# Designing a minibinder against a bacterial antitoxin

The target is a bacterial antitoxin, or possibly one domain of it: MQAITYTEARQNLAGTMSKVAEDFEPILITRSKGGNCVLMSYEQYCSLEETAYLMRSPTNAKRLLDSVAELRQGQGIERELIE

The starting minibinder is: SSRAENLMRSLKKIMKRIFRRKYEKGKISEEILRKLERALENPEVFDKLFAEMLLYIAQGKSLGQIAKIFVEMVTR

Folding the sequences together gives this model.
């Protein structure tokens, strides 16, 4: 995760927010006093929350794990993406 | 469920946007963009991509990192 200081973020907050929202790459904002914070796009934050919600269901979690095992077992996703 | 369907639609839209932007910046070719878009539009393929995206999100990967992984799969 890329990191910038509080001072750097304050000097160009609009540009920092635009980069995060465009690239979907969170940025760590460091402080000498107080806690460090993560800046991420609202859309990515919503995706995290919804994924956490879905994974709380044992049925959904099992279905997802089975789907991933199928992909890894056959390398099918690479074949489907190429041909 | 409708929540899962909403998340699927949202993630598909975000991935299309990231791939289109990579193409506009010259980071991927039109051929690579079309392969990625075809995969997102194929229901059988996208169901598997969606499951993998959720696992990557649960592992702490960003959507930008996930998009990069998918580009690498197609580019190799």
């Amino acid at each position: 995760m890329q990191a910038i200081t509080y001072t750097e973020a304050r000097q160009n907050l609009a540009g920092t927010m635009s980069k995060v929202a465009e690239d979907f790459e969170p940025i760590l904002i460091t402080r000498s006093k107080g806690g460090n914070c993560v800046l991420m796009s609202y859309e990515q934050y919503c995706s995290l929350e919804e994924t956490a919600y879905l994974m709380r269901s044992p049925t959904n979690a099992k279905r997802l794990l089975d789907s991933v095992a199928e992909l890894r077992q056959g390398q099918g996703i690479e074949r489907e993406l190429i041909e | 469920s409708s929540r899962a369907e909403n998340l699927m639609r949202s993630l598909k839209k975000i991935m299309k946007r990231i791939f289109r932007r990579k193409y506009e910046k010259g980071k991927i070719s039109e051929e690579i963009l079309r392969k990625l878009e075809r995969a997102l539009e194929n229901p059988e393929v996208f169901d598997k991509l969606f499951a993998e995206m959720l696992l990557y999100i649960a592992q702490g990967k960003s959507l930008g990192q996930i998009a990069k992984i998918f580009v690498e799969m197609v580019t190799r």

All structures here are predictions, and every change in binding is a model's assessment of them, not a measurement.

## Along the target helix around T51

The first design substitutes A to L at position 58, in binder helix 3, where alanine makes no lasting contact with the target. It comes out ahead in the prediction. L58 rests against target T51 and M55, and binder M73 also picks up target E78. The longer side chain probably reaches nonpolar surface that a methyl group cannot, and it is carried forward.

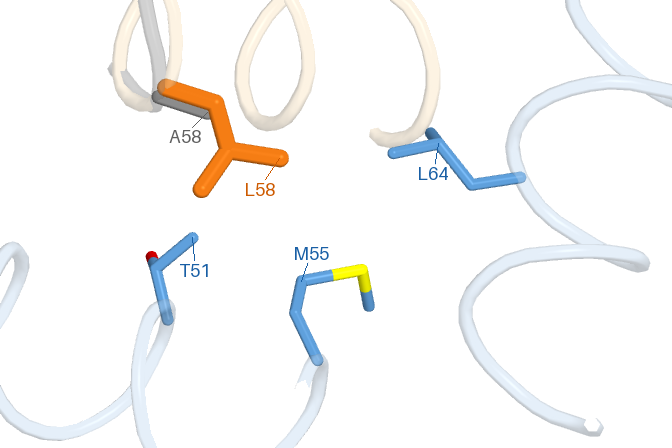
A to L at position 58, with the old side chain gray, the new one orange, and target T51, M55 and L64 blue. Each close-up shows one of several predicted models, with close polar atoms joined by dashes; the text counts only contacts that most of the models share.

Next come L to P at position 11 and I to M at position 14, both in helix 1. L11 grazes target S47, while I14 sits against target F24. The pair is predicted to impair binding severely, and no reliable complex emerges. Proline, which lacks the amide hydrogen a helix needs, is a natural suspect, but methionine may contribute.

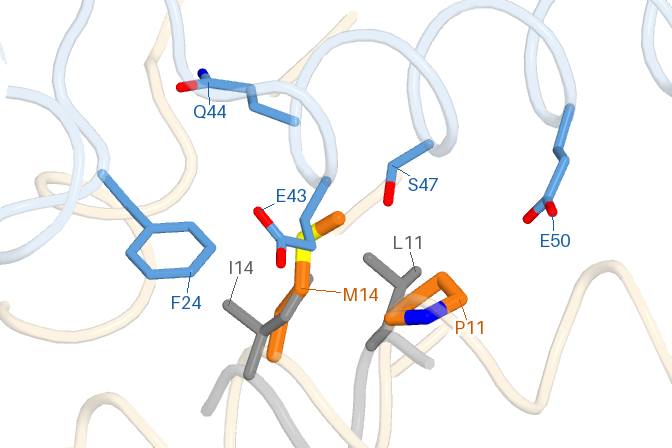
L to P at position 11 and I to M at position 14, near target F24, E43 and S47.

Another design combines L to Y at position 11, beside target S47, with L to K at position 55, where leucine touches target V68. The modelled interface deteriorates sharply, leaving the binder's placement uncertain. Either a bulky ring at 11 or a charge against the target's valine could be responsible.

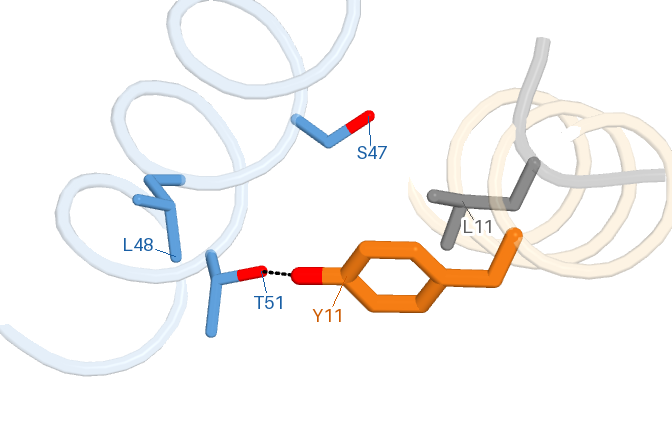
L to Y at position 11, with target S47, L48 and T51.

I to K at position 18 changes another helix 1 residue that leans on target F24. This substitution is computed to be highly unfavorable and gives no trustworthy pose. The likely reason is that the aromatic ring needs a hydrophobic neighbor, a role that flexible, charged lysine fills poorly.

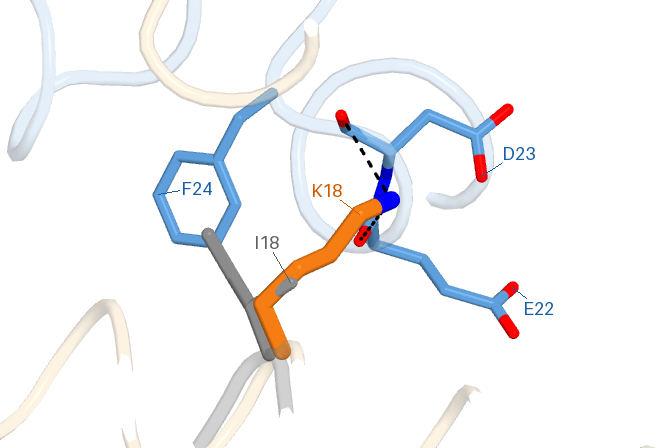
I to K at position 18, with target E22, D23 and F24.

L to F at position 7 arrives with M to A at position 73. L7 lies against target S47 and E50, and M73 against target I77, E78 and L81. This design is predicted to bind better, so both substitutions stay.

F7 keeps leucine's partners and reaches target L54, from which binder A4 withdraws. A73 retains only target E78, while binder F70 meets target I77. The ring's broader coverage may outweigh the lost methionine contacts, though the two effects are not separated.

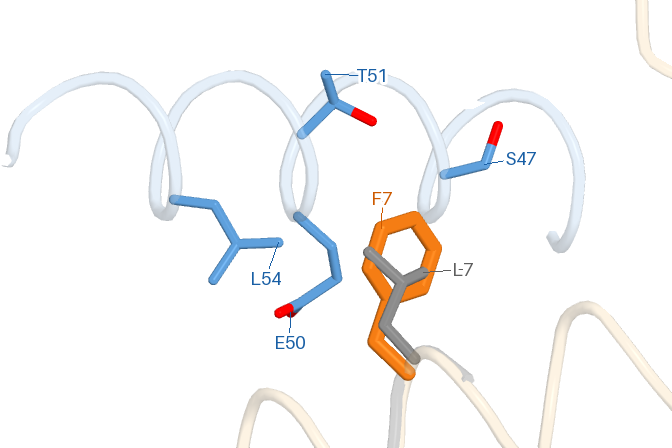
L to F at position 7, with target S47, E50, T51 and L54.

## Binder helix 3 and the target helix around V68

The next design makes L to Y at position 55 and I to T at position 57. The leucine contacts target V68, and the isoleucine target L48 and T51. The modelled interface improves, making this the best design so far.

Y55 spreads across target L65, V68 and R72. T57 holds only target T51, and binder S62 loses its hydrogen bond to target E25. Tyrosine's wide face plausibly compensates for these losses, but the gain belongs to the pair.

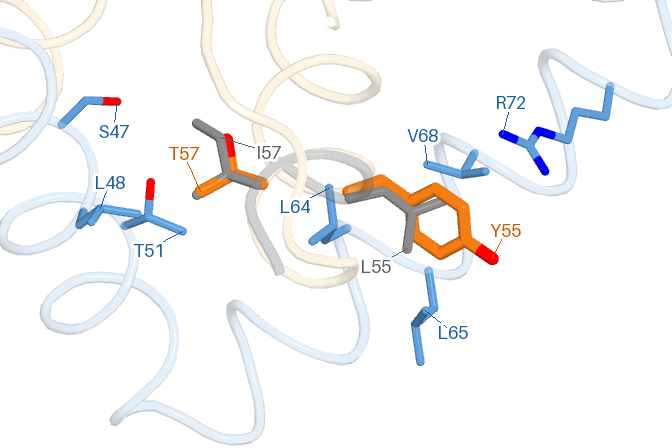
L to Y at position 55 and I to T at position 57, with target L48, T51, L65, V68 and R72.

Four substitutions follow together: A to V at position 4, A to K at position 51, E to L at position 52 and M to A at position 53. A4 brushes target L54, and A51 skims target L64, S67 and V68. E52 touches target L71 and I77 and forms a salt bridge with target R72, while M53 has no regular partner. The combination is computed to be favorable, and all four are kept.

K51 settles against target L64 and S67, and L52 contacts just target L71, while positions 4 and 53 gain nothing. Binder L63 adds target S47, and binder Y55 loses target R72. Lysine's long hydrocarbon stem may supply packing that alanine lacks, although no substitution can take sole credit.

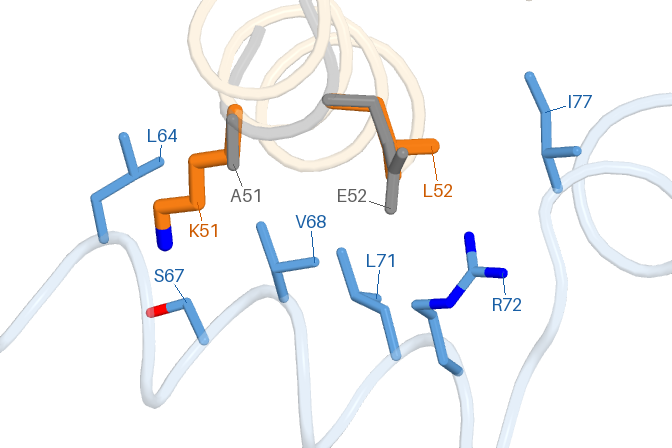
A to K at position 51 and E to L at position 52, with target L64, S67, L71 and R72.

## The patch around target E50 and the target's tail

F to N at position 7 is paired with F to Y at position 70. F7 covers target S47, E50 and L54, whereas F70 now has no persistent contact. The design falls far behind in the prediction. N7 touches only target E50, although Y70 reaches target E78 and I82 and binder L54 meets target L54. Losing the ring at 7 is a plausible cost, and the new hydroxyl at 70 may be another.

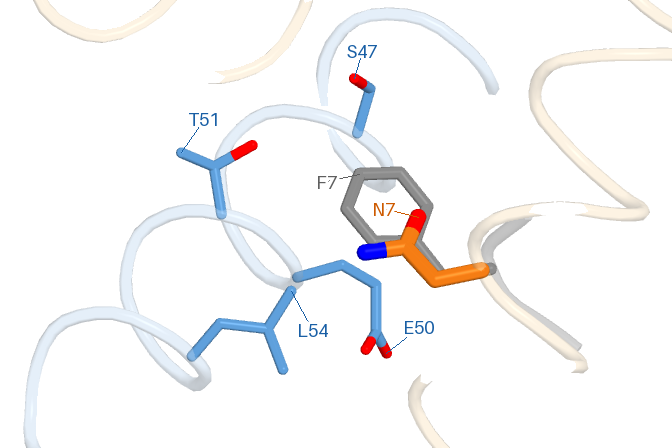
F to N at position 7, with target S47, E50, T51 and L54.

A broader design makes F to Y at position 7, G to R at position 64, F to I at position 70 and R to K at position 76. F7 occupies the same patch, G64 shares a backbone hydrogen bond with target F24, and F70 and R76 lack stable partners. Predicted binding is far worse. Without a dependable pose, the contacts cannot say which change matters.

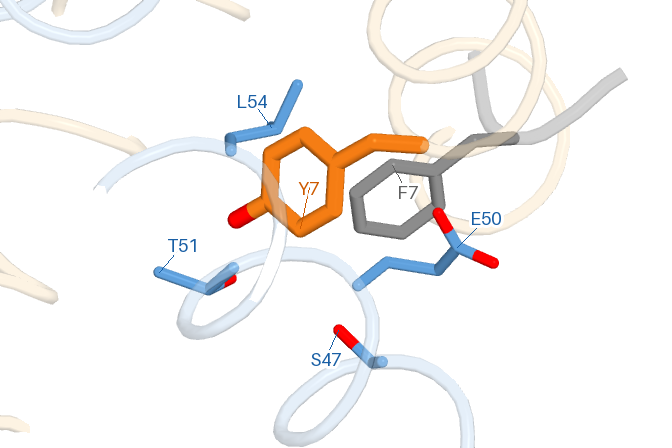
F to Y at position 7, beside target S47, E50 and L54.

R to F at position 21 comes with L to Y at position 49. R21 lies against target E22, hydrogen bonds to its backbone and forms salt bridges with target E22 and D23. L49 touches target L81. These substitutions are predicted to impair binding greatly. F21 still touches target E22 but loses the polar interactions, and Y49 stays on target L81. The missing charge pairing, the extra bulk at 49, or both could be to blame.

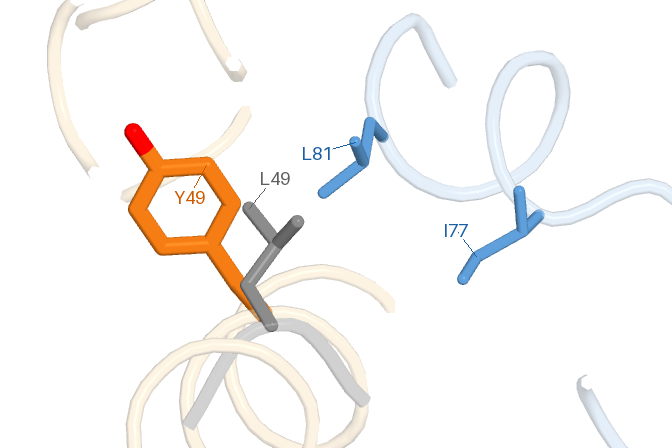
L to Y at position 49, with target I77 and L81.

## Around target F24 and L54

R to H at position 21 replaces the same salt-bridging arginine, alongside L to V at position 54, where leucine contacts target T51 and L64. The prediction is essentially unchanged, and neither is adopted.

H21 only rests on target E22, and V54 touches target L54 and L64. Binder F50 gains target L54, binder A73 gains target I77, and binder K51 hydrogen bonds to target S67. The arginine's salt bridges thus seem dispensable here, perhaps because other contacts compensate.

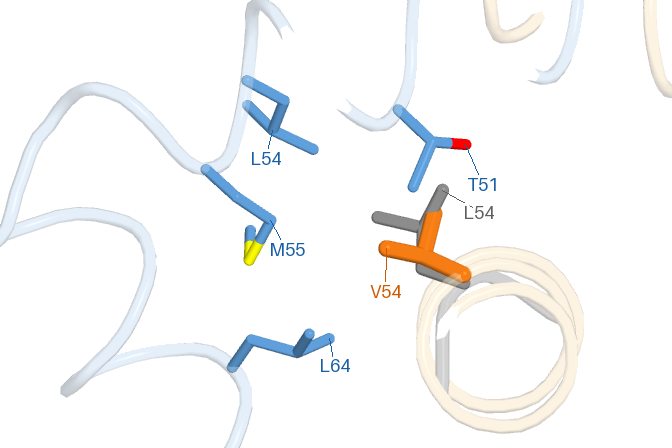
L to V at binder position 54, with target T51, L54, M55 and L64.

The next design carries I to V at position 14, Y to E at position 55, L to K at position 58 and K to H at position 68. On the target, I14 touches F24, Y55 covers L65 and V68, L58 meets T51 and M55, and K68 forms a salt bridge with E25. The result is computed to be strongly unfavorable, with no convincing bound arrangement. Placing charges against two largely nonpolar patches is a likely cause, though the other changes may add to it.

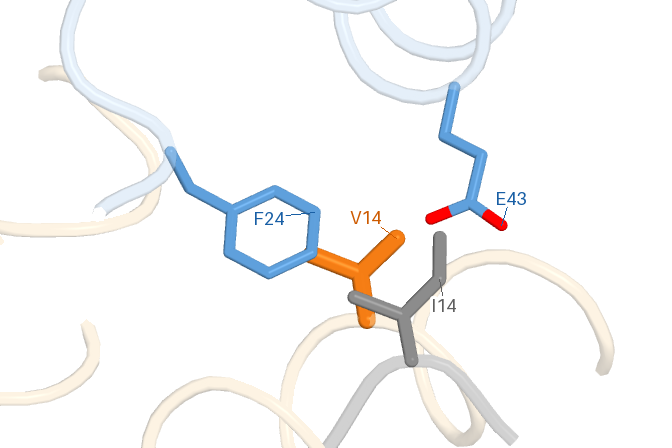
I to V at position 14, with target F24 and E43.

I to L at position 14 alters that contact with target F24 again, now with F to L at position 70, which has no consistent target partner. The modelled interface deteriorates badly, and the binder cannot be placed reliably. Both substitutions preserve hydrophobicity, so shape probably matters, either against the target or within the binder's own fold.

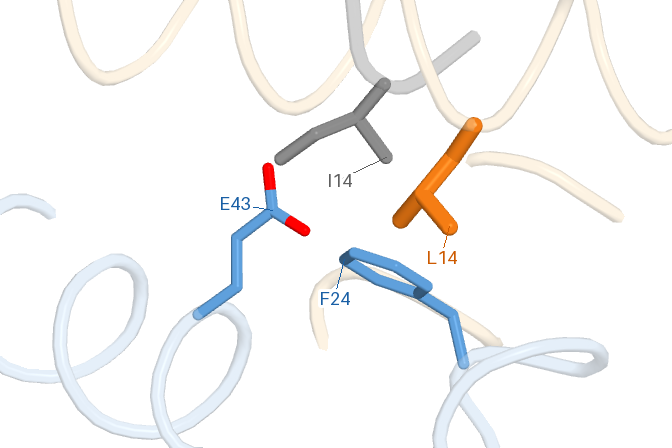
I to L at position 14, beside target F24 and E43.

F to Q at position 7, on its own, replaces the ring lying over target S47, E50 and L54. It is predicted to bind worse than the best design so far. Q7 keeps target E50 and hydrogen bonds to target T51, but loses the remaining packing. That bond apparently does not repay the lost aromatic surface.

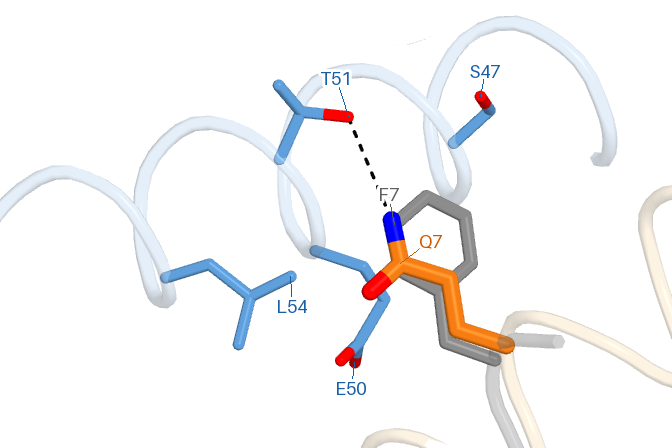
F to Q at position 7, with target S47, E50, T51 and L54.

## The binder's C-terminus and helix 3

R to L at position 76 changes the binder's terminal residue, which has no sustained target contact. Predicted binding stays about level, and arginine is retained. L76 merely grazes target R79, suggesting that this position contributes little.

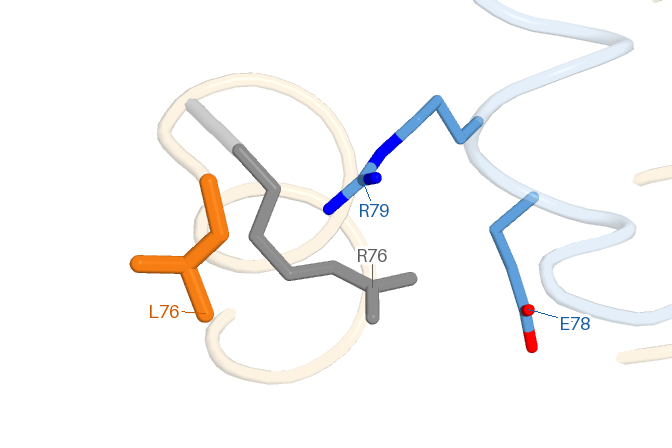
R to L at position 76, with target E78 and R79.

F to L at position 50 replaces a ring in light contact with target L54. The design comes out far behind in the prediction. L50 has no stable target partner, but so small a contact loss hardly explains the result. F50 may instead brace the binder's core and hold its helices in position.

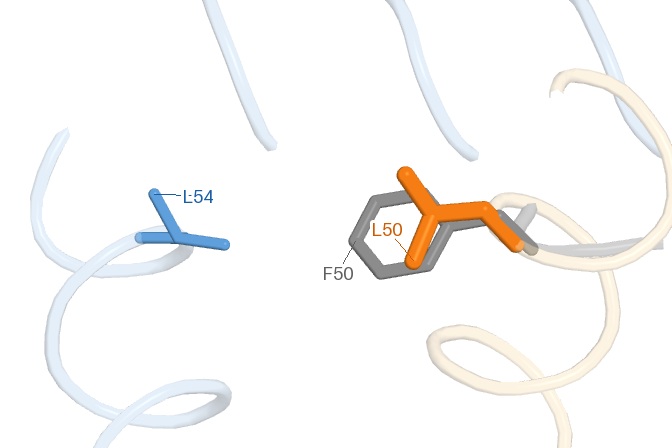
F to L at position 50, with target L54.

L to A at position 49 is combined with K to R at position 51. L49 rests on target L81, and K51 on target L64 and S67. The pair is computed to be unfavorable. A49 scarcely reaches target L81, while R51 touches and hydrogen bonds to target S67 but leaves target L64. Reduced hydrophobic packing is the likely cost, even though binder F70 now meets target L81.

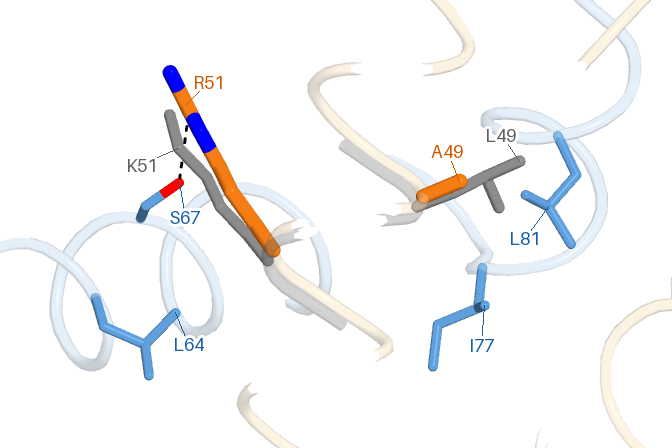
L to A at position 49 and K to R at position 51, with target L64, S67, I77 and L81.

Another design makes R to K at position 17, K to A at position 51, L to V at position 54 and G to R at position 64. On the target, R17 touches F24 and forms a salt bridge with E43, K51 contacts L64 and S67, binder L54 contacts T51 and L64, and G64 bonds to the F24 backbone. Together they are predicted to impair binding.

K17 loses its partners, A51 makes only glancing contacts, and V54 trades target T51 for target L54. R64 preserves the backbone bond, pairs with target D23 and touches target E25. Binder F50 replaces F7 on target L54, binder Y55 hydrogen bonds to target R72, and binder S62 switches its hydrogen bond from target F24 to E25. The losses at 17 and 51 may outweigh these additions.

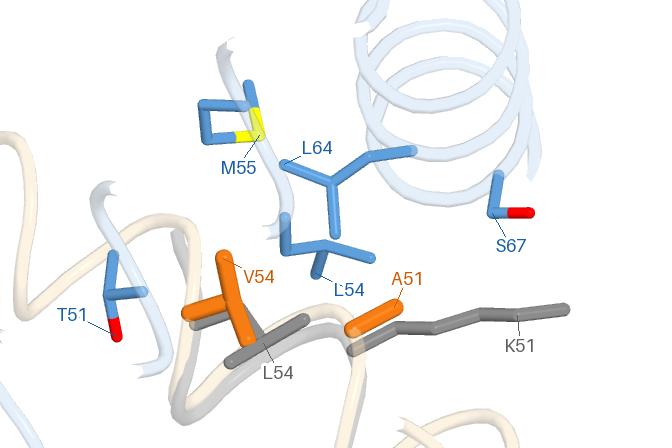
K to A at position 51 and L to V at position 54, with target T51, L54, L64 and S67.

## What this target wants from a binder

The best design overall carries V4, F7, K51, L52, A53, Y55, T57, L58 and A73, and is predicted to bind far better than the start: SSRVENFMRSLKKIMKRIFRRKYEKGKISEEILRKLERALENPEVFDKLFKLALYYTLQGKSLGQIAKIFVEAVTR

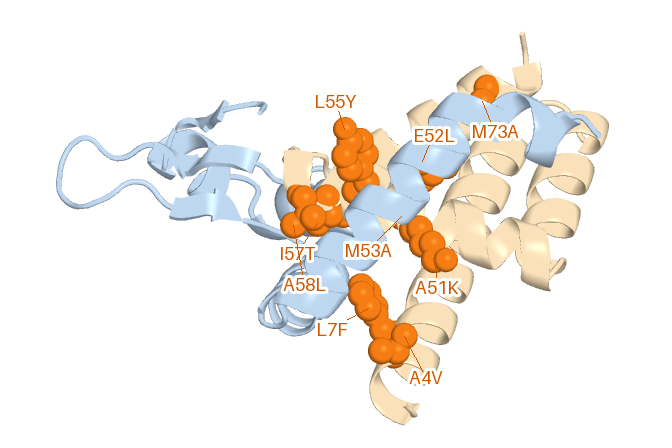
The final complex, with the target pale blue, the binder pale orange and side chains that differ from the start as orange spheres.

The predictions favor broad nonpolar coverage of the target's helices. That means phenylalanine at binder position 7 over target S47, E50 and L54, leucine at 58 against target T51 and M55, and tyrosine at 55 across target L65 and V68. Binder L49, K51, L52 and L54 extend this packing, although much of the evidence comes from combined substitutions.

Around target F24, the predictions favor keeping isoleucines at binder positions 14 and 18, with the hydrogen bonds and packing of binder residues 62 to 64. Binder R17, R21 and K68 complement the nearby acidic residues, though position 21 can accept histidine in at least one setting.

Designs fare worse in the predictions when they put charges at 18, 55 or 58, amide side chains at 7, or proline in helix 1. They also fare worse whenever binder F50 or F70 is replaced, so a residue with little target contact is not necessarily free to change.